Minibinder design against an Arthrobacter SRPBCC domain-containing protein

The target was an SRPBCC domain-containing protein from Arthrobacter, or possibly one domain of it.

Target sequence: MAAVDRIQAEVFLSCSVAHAWTVFVHEKGQWWPEMDFWPVAGSLLTEHWELDGVSFQATGVVEDVVEGRRLVFSWREGDWERPTTVECTFDSDGAGARICLTESGFAALSDGGALAADHRAGWVYHLQTLKQHVEETKTPHGVGERQSTEGVPGQPPP

Starting binder sequence: MPGPEREEALEKVREFLEEVGEGELSEEEVAEKLALLVFIAQRIIEAAKARGEPELEALYNEVIKPKVKELVEEGRKREAVRYLGEVLLERLQ

Structure prediction before any mutation:
Amino acid sequence: MAAVDRIQAEVFLSCSVAHAWTVFVHEKGQWWPEMDFWPVAGSLLTEHWELDGVSFQATGVVEDVVEGRRLVFSWREGDWERPTTVECTFDSDGAGARICLTESGFAALSDGGALAADHRAGWVYHLQTLKQHVEETKTPHGVGERQSTEGVPGQPPP
Amino acid sequence: MPGPEREEALEKVREFLEEVGEGELSEEEVAEKLALLVFIAQRIIEAAKARGEPELEALYNEVIKPKVKELVEEGRKREAVRYLGEVLLERLQ
């Protein structure tokens, strides 16, 4: 029958949208260390991991970036027939931020329904890891303009 | 898409079993935790397949997954979390 083409996941973060963006695109090594990309359209995206000595990968490209608001990339896990496309949007939600993520293109894949379900669960996991990271790093390293003496070399005092 | 490492997976499974036993979770929270347990299970199965040990996949597809589905269809998602969590705890330890 008609295969699922699109999945969605979201997370609420008790932080500013600017902070959510920074953590998502600039600090991913702290909450999703397997993922690597620069937030610049055209840059390569890679995701590498091992499971019991077996290597797995996804590869792709950043398609679009609107600083602080929107990230779009495409990627292909392993030997998938075609890439899927992921759109992440970053919006204010009260005093916090909401990240909404949509991945599409599963209908063009063999077994696309199962892959969509697996990726949706994976997104839920990784977005929760992001949330935990944000909550754990709410310790006062502060407002972006303020210096920190805790290992930020070259930072001038105010 | 990677999942948690073995020690993190064990910690999450134990946490979910404790939270479900306390009865404070909303229906949405229970569903989310069940989805995460399934995600963890699938990673374990992929590892077993990669090691040439397909027996776990057969057990999952023929016994574990149908039981989880039955519990969910009966409106017993908290029991599904407990069942799958206990299965995973045994496999991960």

All structures and mutation effects described here were inferred from computer predictions, and none was measured.

Following E8K, F39L and E46D in the first round, the binder was predicted to bind far less tightly. In the starting design, Glu8 in helix 1 had hydrogen-bonded to target Tyr125, and Phe39 in helix 2 had rested against target Ala121, Gly122 and Tyr125. Binder Glu46 had no consistent partner. The variant could not be placed reliably. Reversing a charge and losing an aromatic ring were both plausible causes, and the starting design remained the current lead.

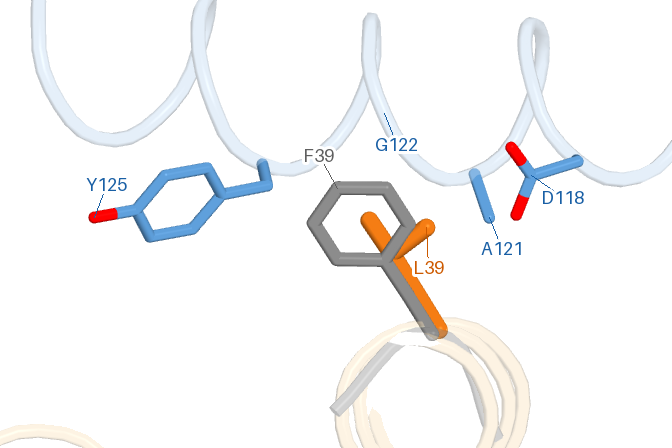
F39L overlaid on the earlier pose near target Asp118, Ala121, Gly122 and Tyr125, with the old side chain gray, the new one orange and target residues blue. Only one of the repeated predictions is pictured each time, with dashes for its possible hydrogen bonds; only those that persist from model to model count as bonds in the text.

When the binder carried Q42N, its predicted affinity rose sharply. Gln42 in helix 2 had only grazed target Asp118, whereas Asn42 hydrogen-bonded to it. Asparagine is one methylene shorter and less flexible, which probably held its amide at a better distance from the carboxylate. This variant became the current lead.

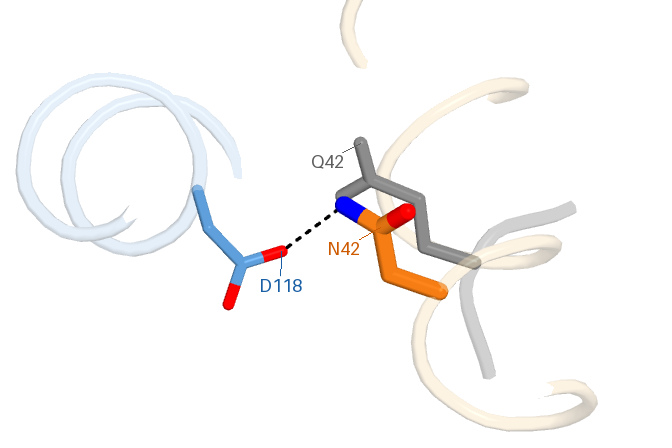
Q42N beside target Asp118.

M1S, N42D and A47I together appeared highly detrimental to predicted binding. The binder's N-terminal Met1 had nestled among target Trp32, Trp75, His119, Gly122, Trp123 and His126, a largely aromatic pocket that serine seemed too small to fill. Asp42 replaced a hydrogen-bond donor with a charge likely to repel target Asp118, and isoleucine added bulk where Ala47 had met target Leu51 and Phe56. No dependable pose emerged to distinguish these explanations.

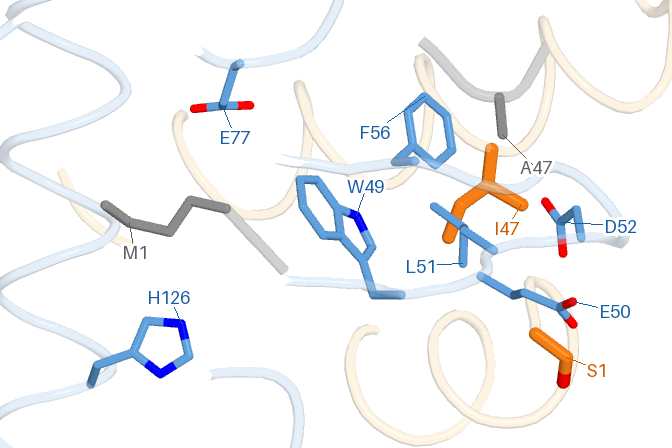
M1S and A47I overlaid on the earlier pose near target Trp49, Leu51, Phe56, Glu77 and His126.

For E8M, A47Y and A50L, computed binding was much lower, and the binder's position was uncertain. Methionine could not reproduce Glu8's hydrogen bond to target Tyr125. In helix 2, Ala47 had lain against target Leu51 and Phe56, and Ala50 against target Val54. Alanines let a helix approach a surface closely, so larger residues may have pushed it away, although neither substitution was tested alone.

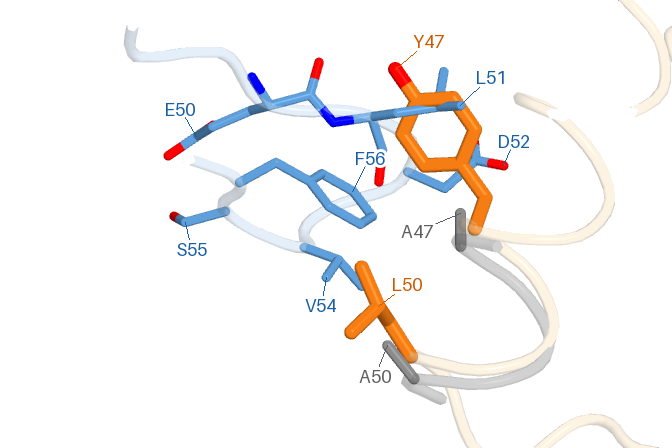
A47Y and A50L overlaid on the earlier pose near target Leu51, Asp52, Val54 and Phe56.

Incorporating G3V, I44V and E46V was predicted to reduce affinity greatly. In the current lead, Gly3 in the N-terminal loop only brushed target Tyr125, Ile44 only brushed target Leu51, and Glu46 leaned on target Phe56. The variant had no reliable pose, and the loss of such modest contacts hardly accounted for that. Branched valine might have restricted the loop or weakened helix 2.

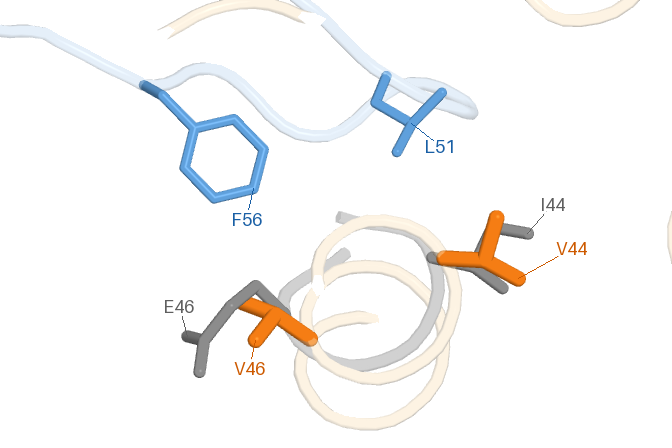
E46V and I44V near target Leu51 and Phe56.

When K12E was modeled, the complex was destabilized. Lys12 in helix 1 had lain against target Tyr125, but glutamate scarcely reached the ring, and a new salt bridge from binder Arg6 to target Asp52 did not compensate. Beyond the weaker contact, a negative charge one helical turn from binder Glu8 may have disturbed that residue's interaction with the same tyrosine.

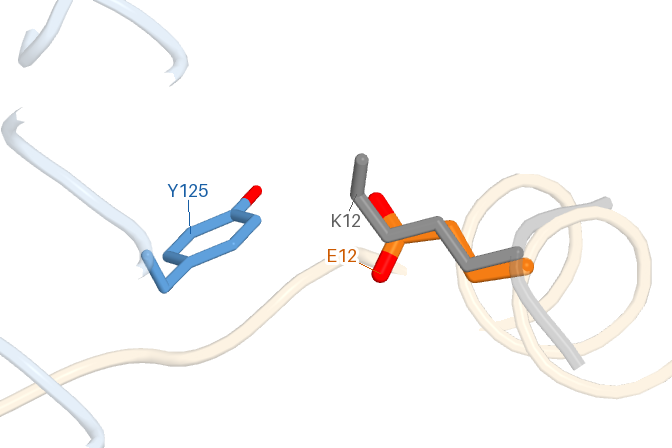
K12E beside target Tyr125.

Following F39E, the binder was expected to bind far less tightly, and it could not be positioned with confidence. In the current lead, Phe39 covered Asp118, Ala121 and Gly122 on a target helix. Alanine and glycine leave a shallow surface well suited to a flat ring. Glutamate presumably covered it poorly while also bringing a like charge toward target Asp118.

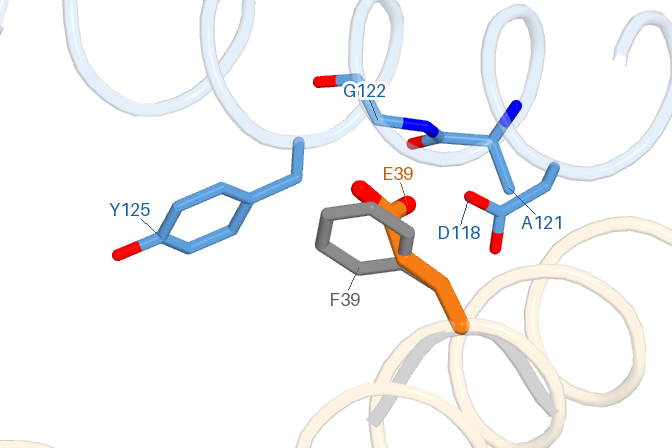
F39E overlaid on the earlier pose near target Asp118, Ala121, Gly122 and Tyr125.

With G3L in the binder, predicted affinity fell steeply and no credible pose remained. Gly3 had made only glancing contact with target Tyr125, so its value probably lay in its small size or backbone freedom, which may have let the loop seat Met1 in its pocket. This single mutation also suggested that G3V could have been enough to cause the earlier loss.

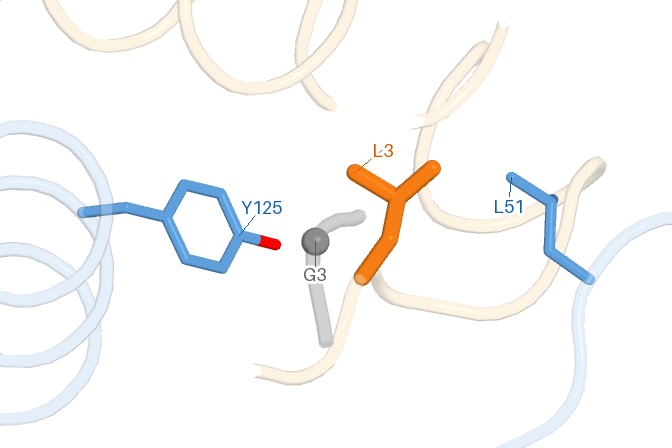
G3L near target Leu51 and Tyr125.

P2Y, E32T and F39K appeared strongly detrimental to modeled binding. Binder Pro2 had sat against target Glu34, Glu47 and Trp49, with a backbone hydrogen bond to target His126, while binder Glu32 had no lasting contact. The variant's placement was unresolved. Lysine at position 39 might have complemented target Asp118 in charge, but it lacked the ring's flat face. The bulky tyrosine at position 2 could also have contributed.

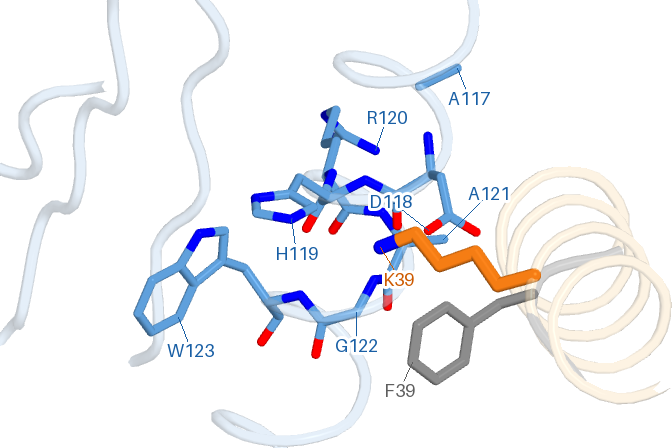
F39K overlaid on the earlier pose beside target Ala117 through Trp123.

For P2R, P4M and E32D, predicted binding was far lower. Binder Arg2 kept proline's contacts with target Glu34, Trp49 and His126, and added a salt bridge to Glu34 and a backbone hydrogen bond to Glu47. Met4 touched target Tyr125 as Pro4 had, and Asp32 stayed uninvolved. Elsewhere, binder Arg6 paired with target Asp52, while binder Lys12 left Tyr125. These contacts did not explain so large a drop, though removing both prolines may have loosened the loop.

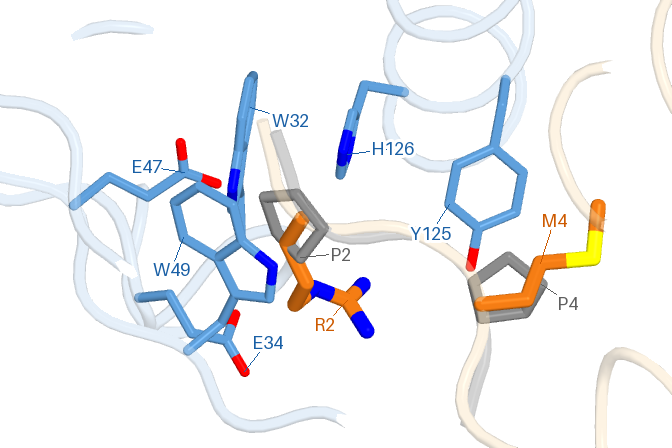
P2R and P4M near target Trp32, Glu34, Glu47, Trp49, Tyr125 and His126.

Incorporating P2K, E46D and L89E was predicted to boost affinity. Like arginine, binder Lys2 formed a salt bridge with target Glu34, lay against Trp49, and made backbone hydrogen bonds to Glu47 and His126, this time with binder Pro4 still in place. Asp46 retained the contact with target Phe56, and position 89 in helix 4 stayed off the interface. Binder Arg51 lost contact with target Val54. A positive charge beside the target's glutamates was a plausible source of the gain, but it was not isolated. All three mutations entered the current lead.

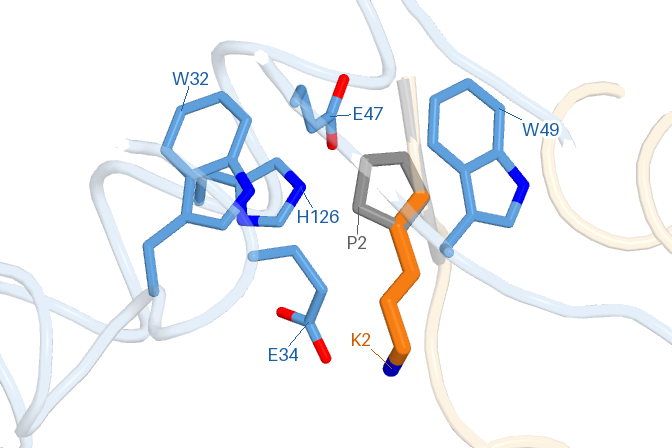
P2K among target Trp32, Glu34, Glu47, Trp49 and His126.

When P4M, L36K and R51Y were modeled, the complex was greatly destabilized. Binder Met4 still met target Tyr125, but Lys36 in helix 2 gave up the hydrophobic contact leucine had made with that ring. Tyr51 reached target Val54 at the cost of arginine's salt bridge to Asp52. Binder Arg43 gained contact with target Leu51, while the Lys2 salt bridge disappeared, as did binder Lys12's contact with target Tyr125 and binder Glu32's with target Val124. P4M had now featured in two large losses, though never alone.

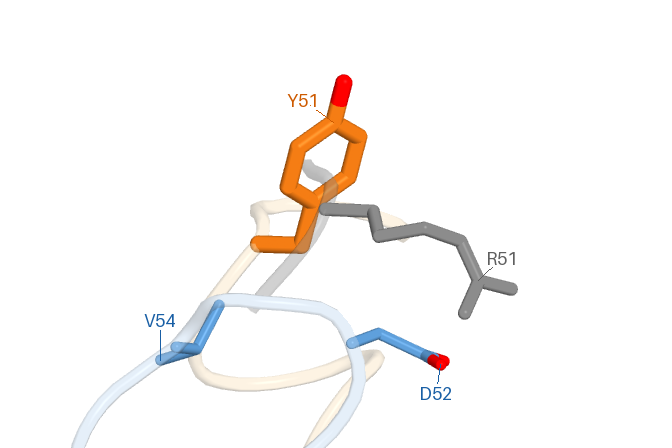
R51Y near target Asp52 and Val54.

Following K12I, D46Y and L59R, the binder was predicted to bind more tightly. Tyr46 kept the contact with target Phe56, now offering one aromatic ring to another. Nearby, binder Arg43 gained contact with target Trp49, and binder Ala47 with target Val54 and Phe56. Ile12 hardly touched target Tyr125, suggesting that the lost contact alone had not explained K12E, and Arg59 in helix 3 had no regular target partner. Binder Glu32, Phe39 and Arg51 lost packing against target Val124, Tyr125 and Asp52, respectively. Helix 2 may have settled more snugly against the target's strands, though no single mutation could be credited. All three were carried into the current lead.

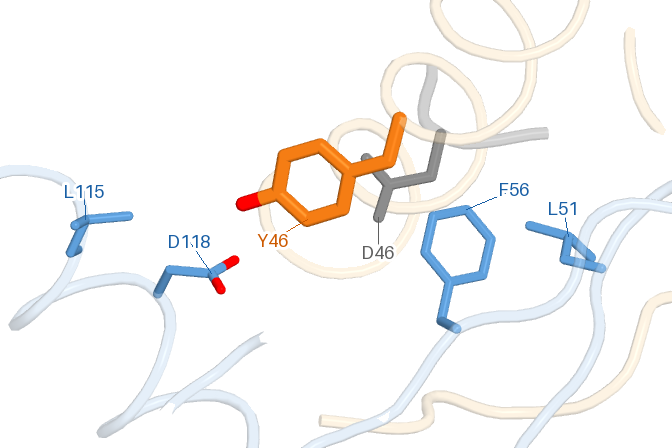
D46Y near target Leu51, Phe56, Leu115 and Asp118.

With F39Q, the binder's computed affinity fell sharply. Gln39 hydrogen-bonded to the backbone of target Asp118 and still touched Ala121, but no longer covered Gly122. Binder Asn42 also lost its hydrogen bond to Asp118, and binder Arg43 and Ala47 came away from target Trp49 and Phe56, respectively. The ring therefore seemed to position much of helix 2, a role that a new hydrogen bond could not replace.

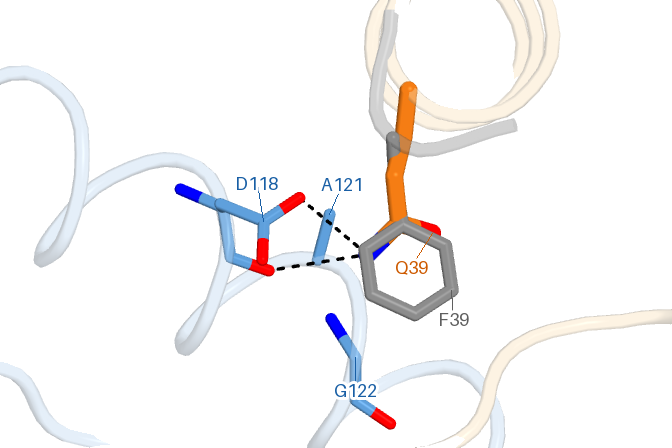
F39Q against target Asp118, Ala121 and Gly122.

K2L, G3Y and F39R appeared very detrimental to predicted binding, leaving no trustworthy pose. Leucine removed the binder's positive charge beside target Glu34, tyrosine put a large side chain in place of Gly3, and arginine replaced the ring over target Ala121 and Gly122. Single mutations at positions 3 and 39 had each been very costly before, so the effect of K2L could not be judged.

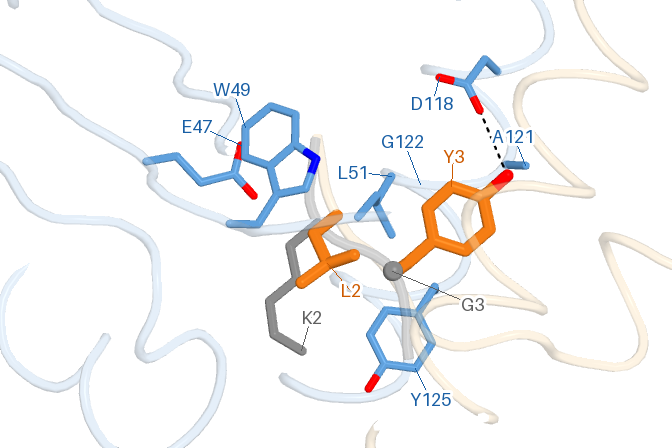
K2L and G3Y near target Glu47, Trp49, Leu51, Asp118, Ala121, Gly122 and Tyr125.

The best design overall came from round 13 and carried P2K, K12I, Q42N, E46Y, L59R and L89E relative to the start. It had a confidently modeled interface and was predicted to bind far better than the starting design.

Final binder sequence: MKGPEREEALEIVREFLEEVGEGELSEEEVAEKLALLVFIANRIIYAAKARGEPELEARYNEVIKPKVKELVEEGRKREAVRYLGEVLEERLQ

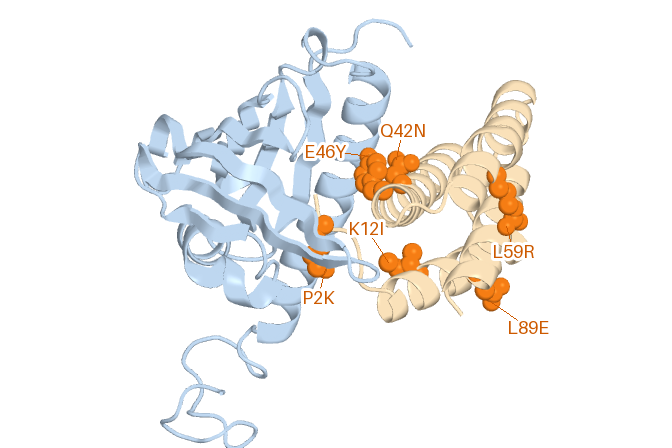
The final complex, with the target pale blue, the binder pale orange and side chains that differ from the start as orange spheres.

Overall, the predictions favored a binder that gripped this target with its N-terminal loop and helix 2. The clearest preferences, each supported by single mutations, were for Phe39 over target Ala121 and Gly122, the short amide of Asn42 at target Asp118, and glycine at binder position 3. In the favored loop, Met1 filled the aromatic pocket and made a backbone hydrogen bond to target Glu77, Lys2 lay by target Glu34 and Trp49, though without a salt bridge in the final model, and Pro4 joined Glu8 at target Tyr125. Along helix 2, Arg43 paired with target Asp118, Tyr46 met target Phe56, the small Ala47 and Ala50 fitted against the patch formed by target Leu51, Val54 and Phe56, and Arg51 hydrogen-bonded to the backbone of target Asp52. These positions were changed only in combination or not at all, so their requirements were less certain. The predictions disfavored replacing Phe39, enlarging Gly3 and placing glutamate at position 12. More tentatively, they disfavored shrinking Met1, replacing Pro4 or Glu8, putting an acid at position 42, and adding bulk at positions 47 and 50.